The target is a DUF2384 domain-containing protein from Xanthomonadales: MNAILNHDYATQFLEDLREPGAAYFSPSAFSSILHISAQRLAELAKVHRTTTTRSPDAEKLQDFLRGAATILAIAVELSGGDRQRAVFWFRNVPLLELDGRTAEQLVADGAAEGVRDYLINLSAGATG

The starting binder is a nanobody: EVQLVESGGGLVQAGGSLRLSCVASGIDVEYSALAWYRQPPGNERDWVATIGVLVTKYADSVKGRFTVSRDNAKNTLYLQMNSLEPEDTATYYCWDVRNKIWGQGTLVTVSS

Modelled complex:
Amino acid sequence: MNAILNHDYATQFLEDLREPGAAYFSPSAFSSILHISAQRLAELAKVHRTTTTRSPDAEKLQDFLRGAATILAIAVELSGGDRQRAVFWFRNVPLLELDGRTAEQLVADGAAEGVRDYLINLSAGATG
Amino acid sequence: EVQLVESGGGLVQAGGSLRLSCVASGIDVEYSALAWYRQPPGNERDWVATIGVLVTKYADSVKGRFTVSRDNAKNTLYLQMNSLEPEDTATYYCWDVRNKIWGQGTLVTVSS
């Protein structure tokens, strides 16, 4: 009997970023997948450098992590599950239609919905 | 310094196929947004296809006939052109979206 494997790259990606047994995202999982320090993560989330370890469920930190997770999950799906490519895009690729800022910078500035809309429009003509 | 060098152009009969190459230096093709443009004789450059970091897009006129791809080991972008028509006759250019660098072009002539 063959099981049908459902490959939902976005869903699996999001599950890997959650704190095990919790309803919030793991700051350490984010630091790991983005290849950044806890201090850099705190800078992006605009929280104190100790918040990522002492108060990982803090609302302001989780607002950033949620925005970042949403954008990265879409990018992972568009890349066909290539997380390394999605992370590279998130951190490094300037979005010319959005003033040349990266998705990382835009999410850090509270503009995650603008990046989400950009990705939806980008995918409208894709073949896949 | 970024350089793009196209090759593989030539004369081909209508209905035929041809693969163009764009060898890059100064960038990593694997993680770059690159595009193909073409300039028919006496006309403006027209967009053909973009292989973006996340998504690949094609002009309507080539969709289903042309395919872009990367060879990361050779740092090369390809344009596979199938079902060629005389209207596809043009000089084909590779374009680096971020650095705004053109290659020198390769001529494709499709005879009827």

The site is a largely helical surface of the target, with a hydrophobic stretch formed by A75, L78, F88, W89, V93 and L122 and a polar patch at D82, Q84 and R85. Residues are numbered sequentially along each chain, without an antibody numbering scheme. The nanobody's CDR1 meets the polar patch through E30 and Y31, while V53, L54, V55 and K57 of CDR2 cover much of the hydrophobic stretch. Its framework residue R70 lies close to the like charge of the target's R85. All structures and effects on binding here are computed, not measured, and reflect how a prediction judges the interface. Each mutant is built on the working design, the best so far, and compared with it.

V53R is predicted to weaken binding severely. The binder's V53 rests against the target's W89 and V93 and makes a backbone hydrogen bond to R85, whereas the mutant finds no reliable placement. A positive charge is probably unwelcome on this nonpolar surface, particularly with R85 next door.

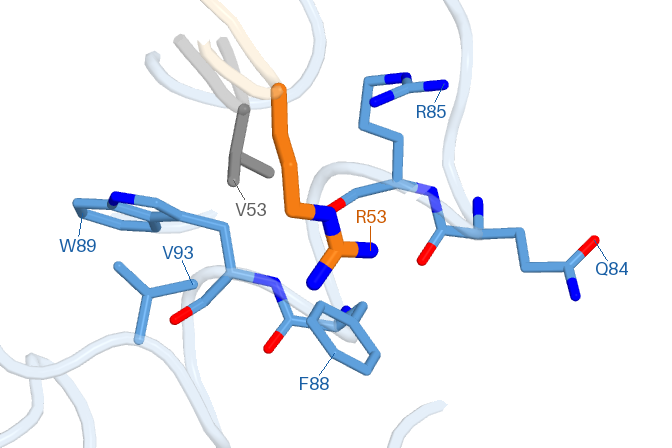
V53R laid onto the earlier pose near the target's R85, W89 and V93, with the old side chain gray, the new one orange and target residues blue. Dashes in these pictures mark polar contacts in a single prediction; only those that persist from model to model count as bonds in the text.

With L54S, predicted affinity falls sharply. The leucine nestles among the target's A75, L78 and W89, and with serine the complex cannot be modelled convincingly. A small hydroxyl side chain would leave most of that hydrophobic space empty.

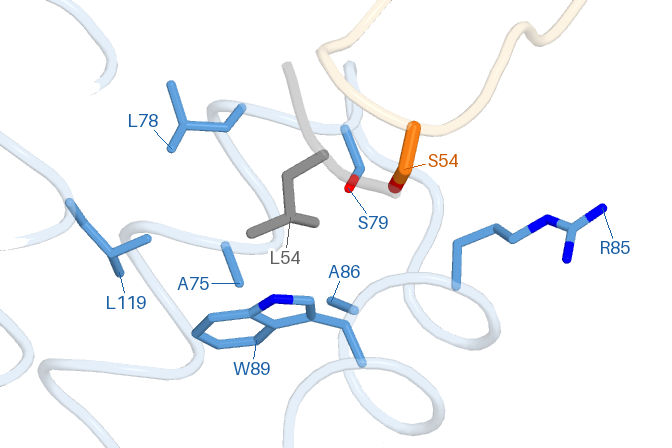
L54S with the target's A75, L78 and W89.

Y31E is predicted to be highly damaging. The tyrosine hydrogen-bonds to the target's Q84 and lies against R85 and F88, but the glutamate version has no dependable pose. One might expect an acid to pair with R85, yet any such attraction seems unable to replace the ring.

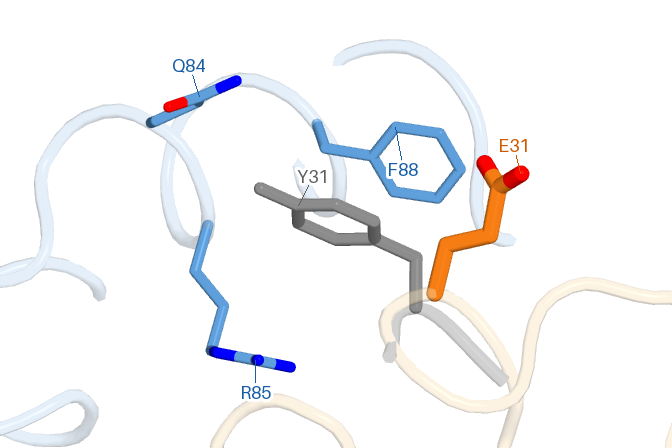
Y31E laid onto the earlier pose beside the target's Q84, R85 and F88.

The double mutant Y31L with V55L underperforms badly in silico. It removes the ring from the target's Q84, R85 and F88 and enlarges the side chain facing L78 and L122. Both positions keep hydrophobic side chains, but the docking becomes uncertain, and the two effects cannot be separated here.

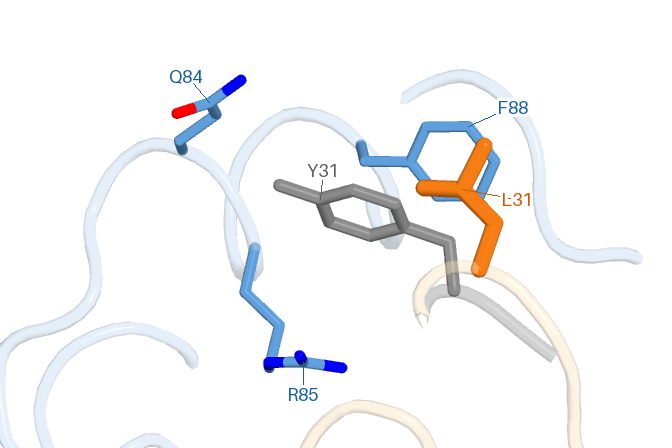
Y31L laid onto the earlier pose near the target's Q84, R85 and F88.

V55Q is predicted to bind more weakly. Valine fits against the target's L78 and L122, while glutamine only grazes L78 and S123. The likely cost is trading a snug hydrophobic contact for a flexible amide that has little to offer two leucines.

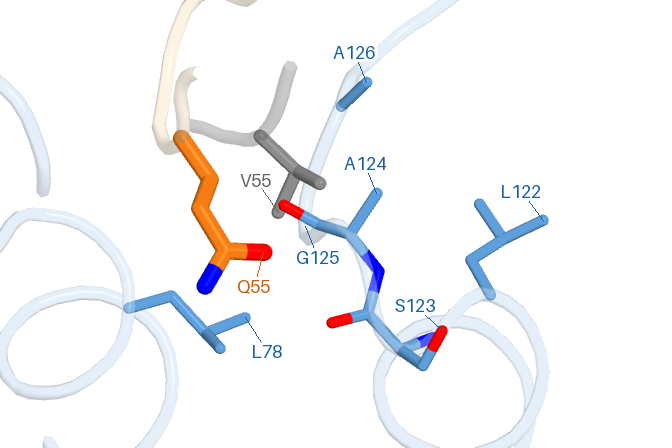
V55Q with the target's L78, L122 and S123.

Predicted affinity falls with V55F. The phenylalanine still lies against the target's L78 and L122, so the contacts alone do not explain the drop. Taken with the glutamine, it suggests that this spot suits a side chain that is compact as well as nonpolar.

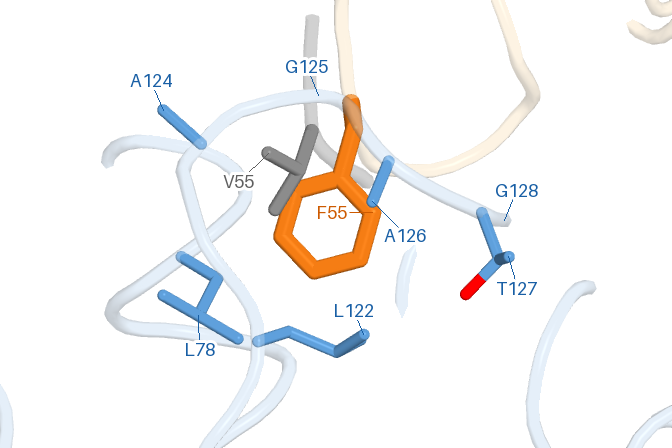
V55F with the target's L78 and L122.

Y31T combined with V55R is predicted to weaken binding greatly, and no trustworthy arrangement emerges. Threonine offers far less surface than tyrosine to the target's R85 and F88, and arginine brings a charge to L78 and L122. Either could be responsible.

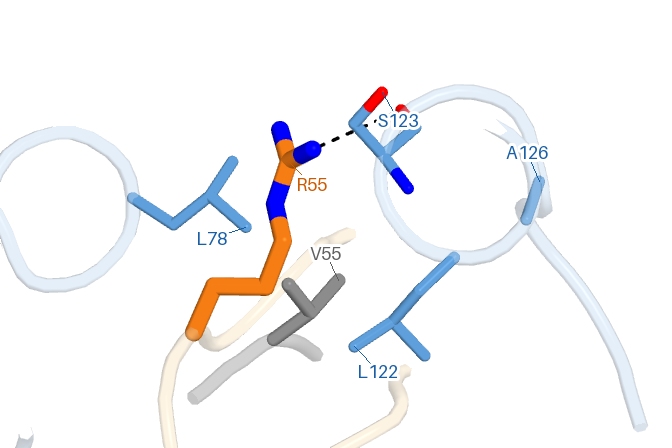
V55R with the target's L78, L122 and S123.

K57R is predicted to be tolerated, with essentially no change. The lysine leans on the target's L122, whereas the arginine hydrogen-bonds to the backbone of G125. One long, basic side chain appears to serve about as well as the other, and the working design keeps K57.

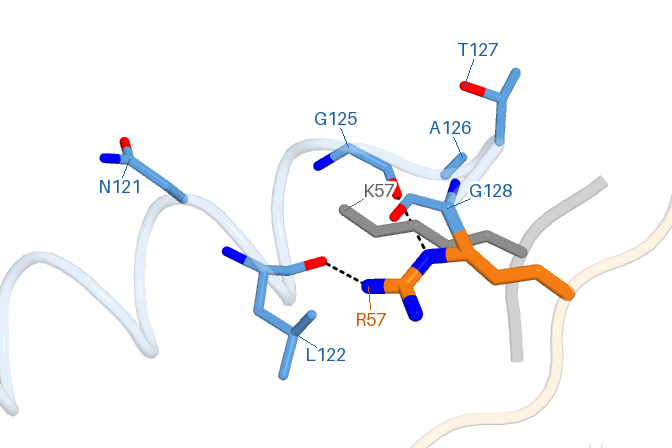
K57R with the target's L122, G125 and A126.

The pair V53G and R98S is predicted to bind much more weakly, with no settled pose. Glycine removes the side chain that meets the target's W89 and V93 and may loosen CDR2. The binder's R98, in CDR3, only brushes the target's P94, so the glycine is the likelier culprit, though neither is tested alone.

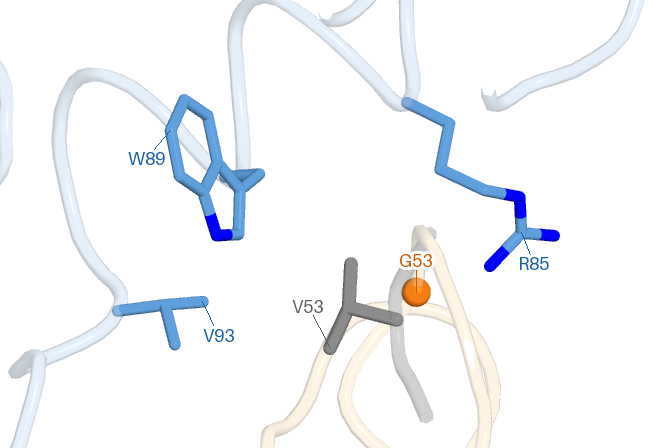
V53G with the target's R85, W89 and V93.

E30Q is predicted to strengthen binding. The glutamate's link to the target is a backbone hydrogen bond with R85, while the glutamine hydrogen-bonds to D82. A neutral amide can donate to that carboxylate, which a glutamate would tend to repel, and this plausibly explains the gain. The binder's Y31 also settles against the target's Q84, and its R70 against R85. E30Q enters the working design.

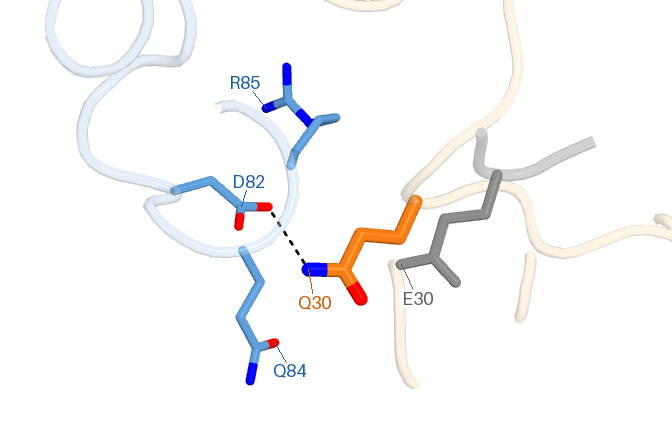
E30Q with the target's D82, Q84 and R85.

Making L54F and V55I together is predicted to be very damaging. Both add bulk where CDR2 meets the target's A75, L78, W89 and L122, and the nanobody no longer docks with any certainty. Crowding is a reasonable guess, but this mutant cannot say at which position.

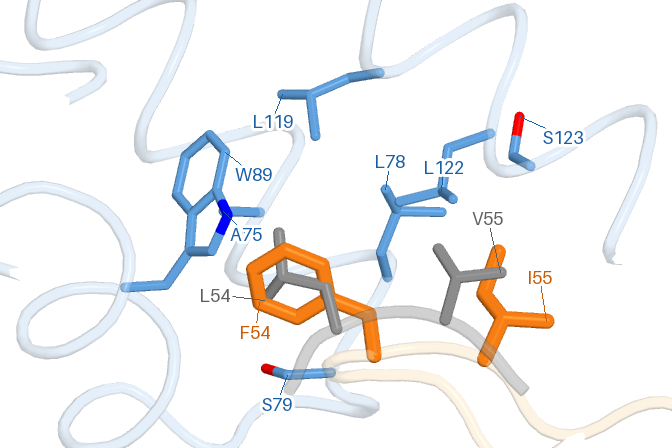
L54F and V55I with the target's A75, L78, W89 and L122.

With Y31L alone, predicted affinity falls steeply. Tyrosine spans the target's Q84, R85 and F88, whereas leucine contacts F88 and N92 in a shifted pose. The binder's Q30 moves against F88 and loses its hydrogen bond to D82, while its V53 and R70 lose their packing with R85. The flat ring seems to hold CDR1 in register in a way that a branched aliphatic group cannot.

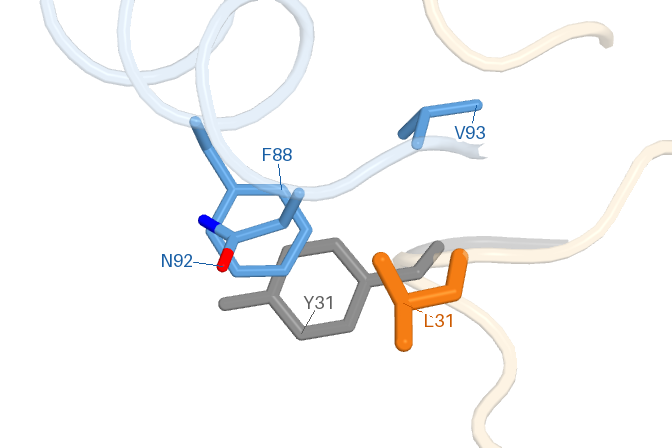
Y31L, with the old binder laid onto the new pose, near the target's F88, N92 and V93.

L54F by itself is predicted to weaken binding drastically. The leucine's fit among the target's A75, L78 and W89 gives way to an ill-defined complex, so this substitution could account for the earlier result with V55I. Since serine also fares poorly, the pocket appears selective for size and shape as well as hydrophobicity.

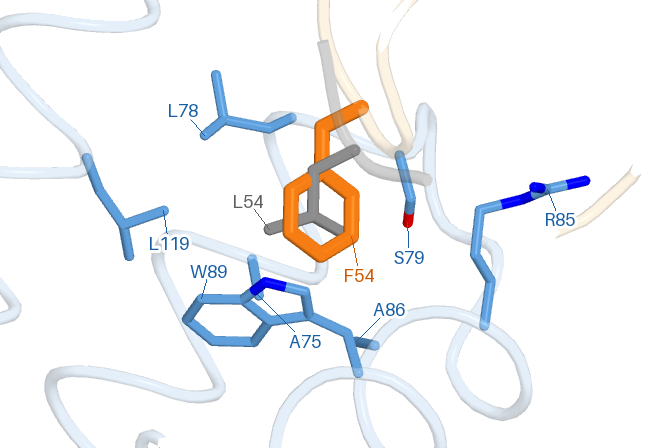
L54F with the target's A75, L78 and W89.

Q30T with K57N underperforms the working design in silico. Threonine gives up the hydrogen bond to the target's D82 for a backbone bond to R85. Asparagine skims G125 and A126, where the lysine has by now only light contact with L122 and G125. The binder's V53 also loses its backbone bond to R85, and both V53 and R70 stop packing against that residue. The loss may stem from this loosening around D82 and R85, but the two substitutions cannot be told apart.

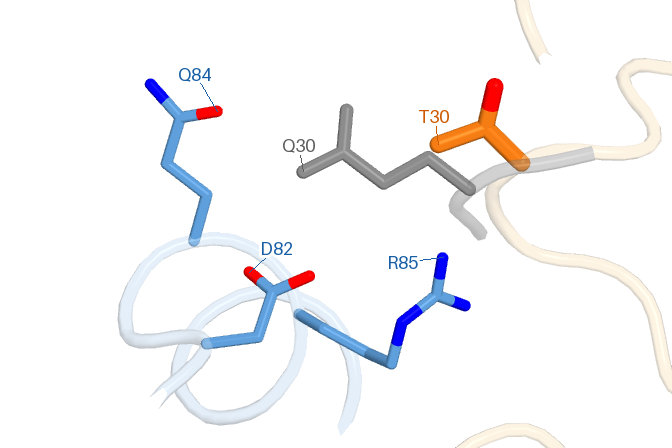
Q30T with the target's D82, Q84 and R85.

V53S together with L54R is predicted to bind far more weakly. Two hydrophobic side chains that flank the target's W89 become polar and charged, and no credible binding mode remains. Stripping the nonpolar cover from W89, V93, A75 and L78 is the probable cause, with each substitution's share unknown.

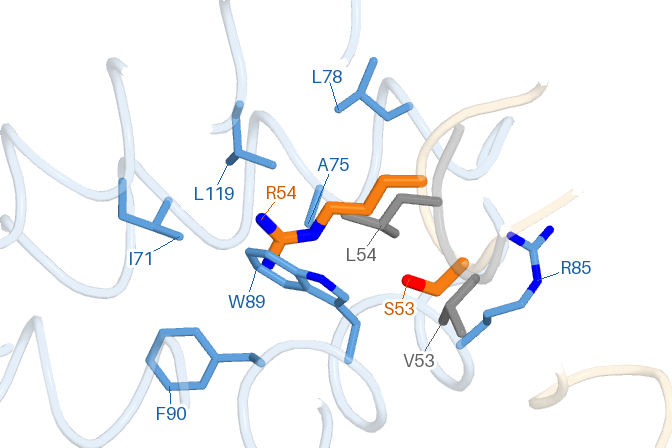
V53S and L54R laid onto the earlier pose near the target's A75, L78, R85 and W89.

With Y31F and V53Y, predicted affinity rises. The phenylalanine keeps the contacts with the target's Q84, R85 and F88, so the hydroxyl at 31 looks dispensable in this setting. Y53 retains the backbone hydrogen bond to R85 and lies against W89 and V93, though without valine's packing against R85. The binder's K57 also gains a hydrogen bond to the backbone of the target's L122. A broad ring may cover W89 and V93 better than valine does, but the gain belongs to the pair, and both are carried into the working design.

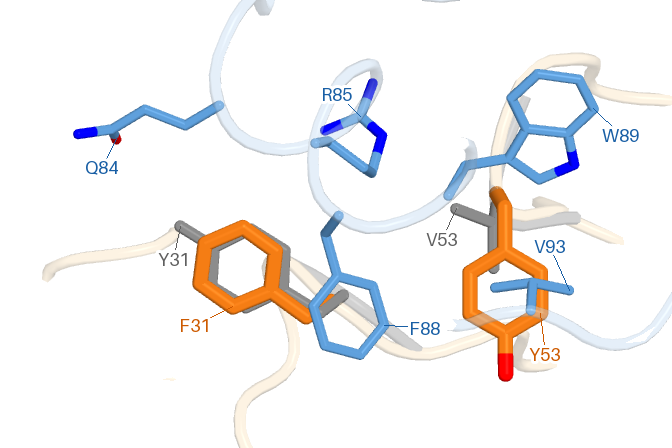
V53Y and Y31F with the target's Q84, R85, F88, W89 and V93.

On this background, L54F is predicted to be severely damaging. Once more, replacing the leucine that sits among the target's A75, L78 and W89 leaves the pose unresolved. The new aromatic neighbor at 53 apparently does nothing to make room for a ring at 54.

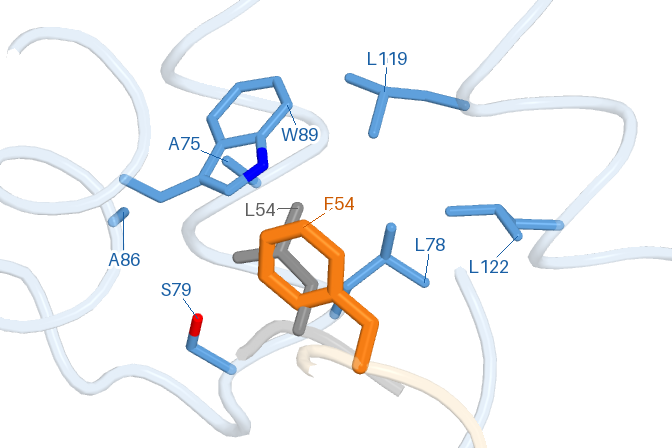
L54F with the target's A75, L78, W89 and L122.

Y53R underperforms by a wide margin in silico. The tyrosine's contacts with the target's W89 and V93 and its backbone bond to R85 yield to a complex that cannot be placed reliably. Because a residue as large as tyrosine is accepted here, arginine's charge and flexibility are likelier problems than its bulk.

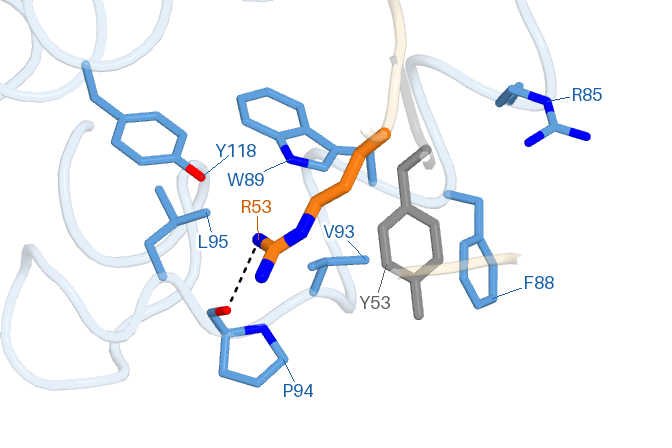
Y53R with the target's R85, W89 and V93.

The best design overall carries E30Q, Y31F and V53Y: EVQLVESGGGLVQAGGSLRLSCVASGIDVQFSALAWYRQPPGNERDWVATIGYLVTKYADSVKGRFTVSRDNAKNTLYLQMNSLEPEDTATYYCWDVRNKIWGQGTLVTVSS

It is predicted to bind much more tightly than the starting nanobody, although its modelled interface is only moderately certain.

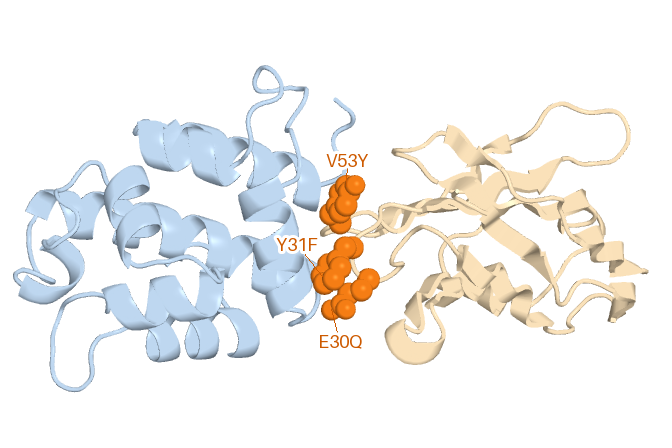
The whole final complex, with the target pale blue, the binder pale orange and the side chains that differ from the start as orange spheres.

For this target, the predictions favor a binder that covers the surface around W89 with well-fitted hydrophobic side chains and meets the polar patch with a neutral hydrogen-bond donor. Position 54 wants leucine for the pocket of A75, L78 and W89, where both a small polar residue and a larger ring do poorly. Position 55 prefers a compact valine against L78 and L122 to glutamine or phenylalanine. Position 53 needs a side chain that can lie over W89 and V93 while its backbone bonds to R85: valine serves, and tyrosine does better when paired with F31.

In CDR1, the predictions favor an aromatic ring at 31 across the target's Q84, R85 and F88, and glutamine at 30, which in the final model hydrogen-bonds to both D82 and Q84. Position 57 takes lysine or arginine near L122 and G125. What to avoid is losing the ring at 31, placing an acid at 30 beside D82, putting arginine at 53, and making 54 or 55 polar or much bulkier.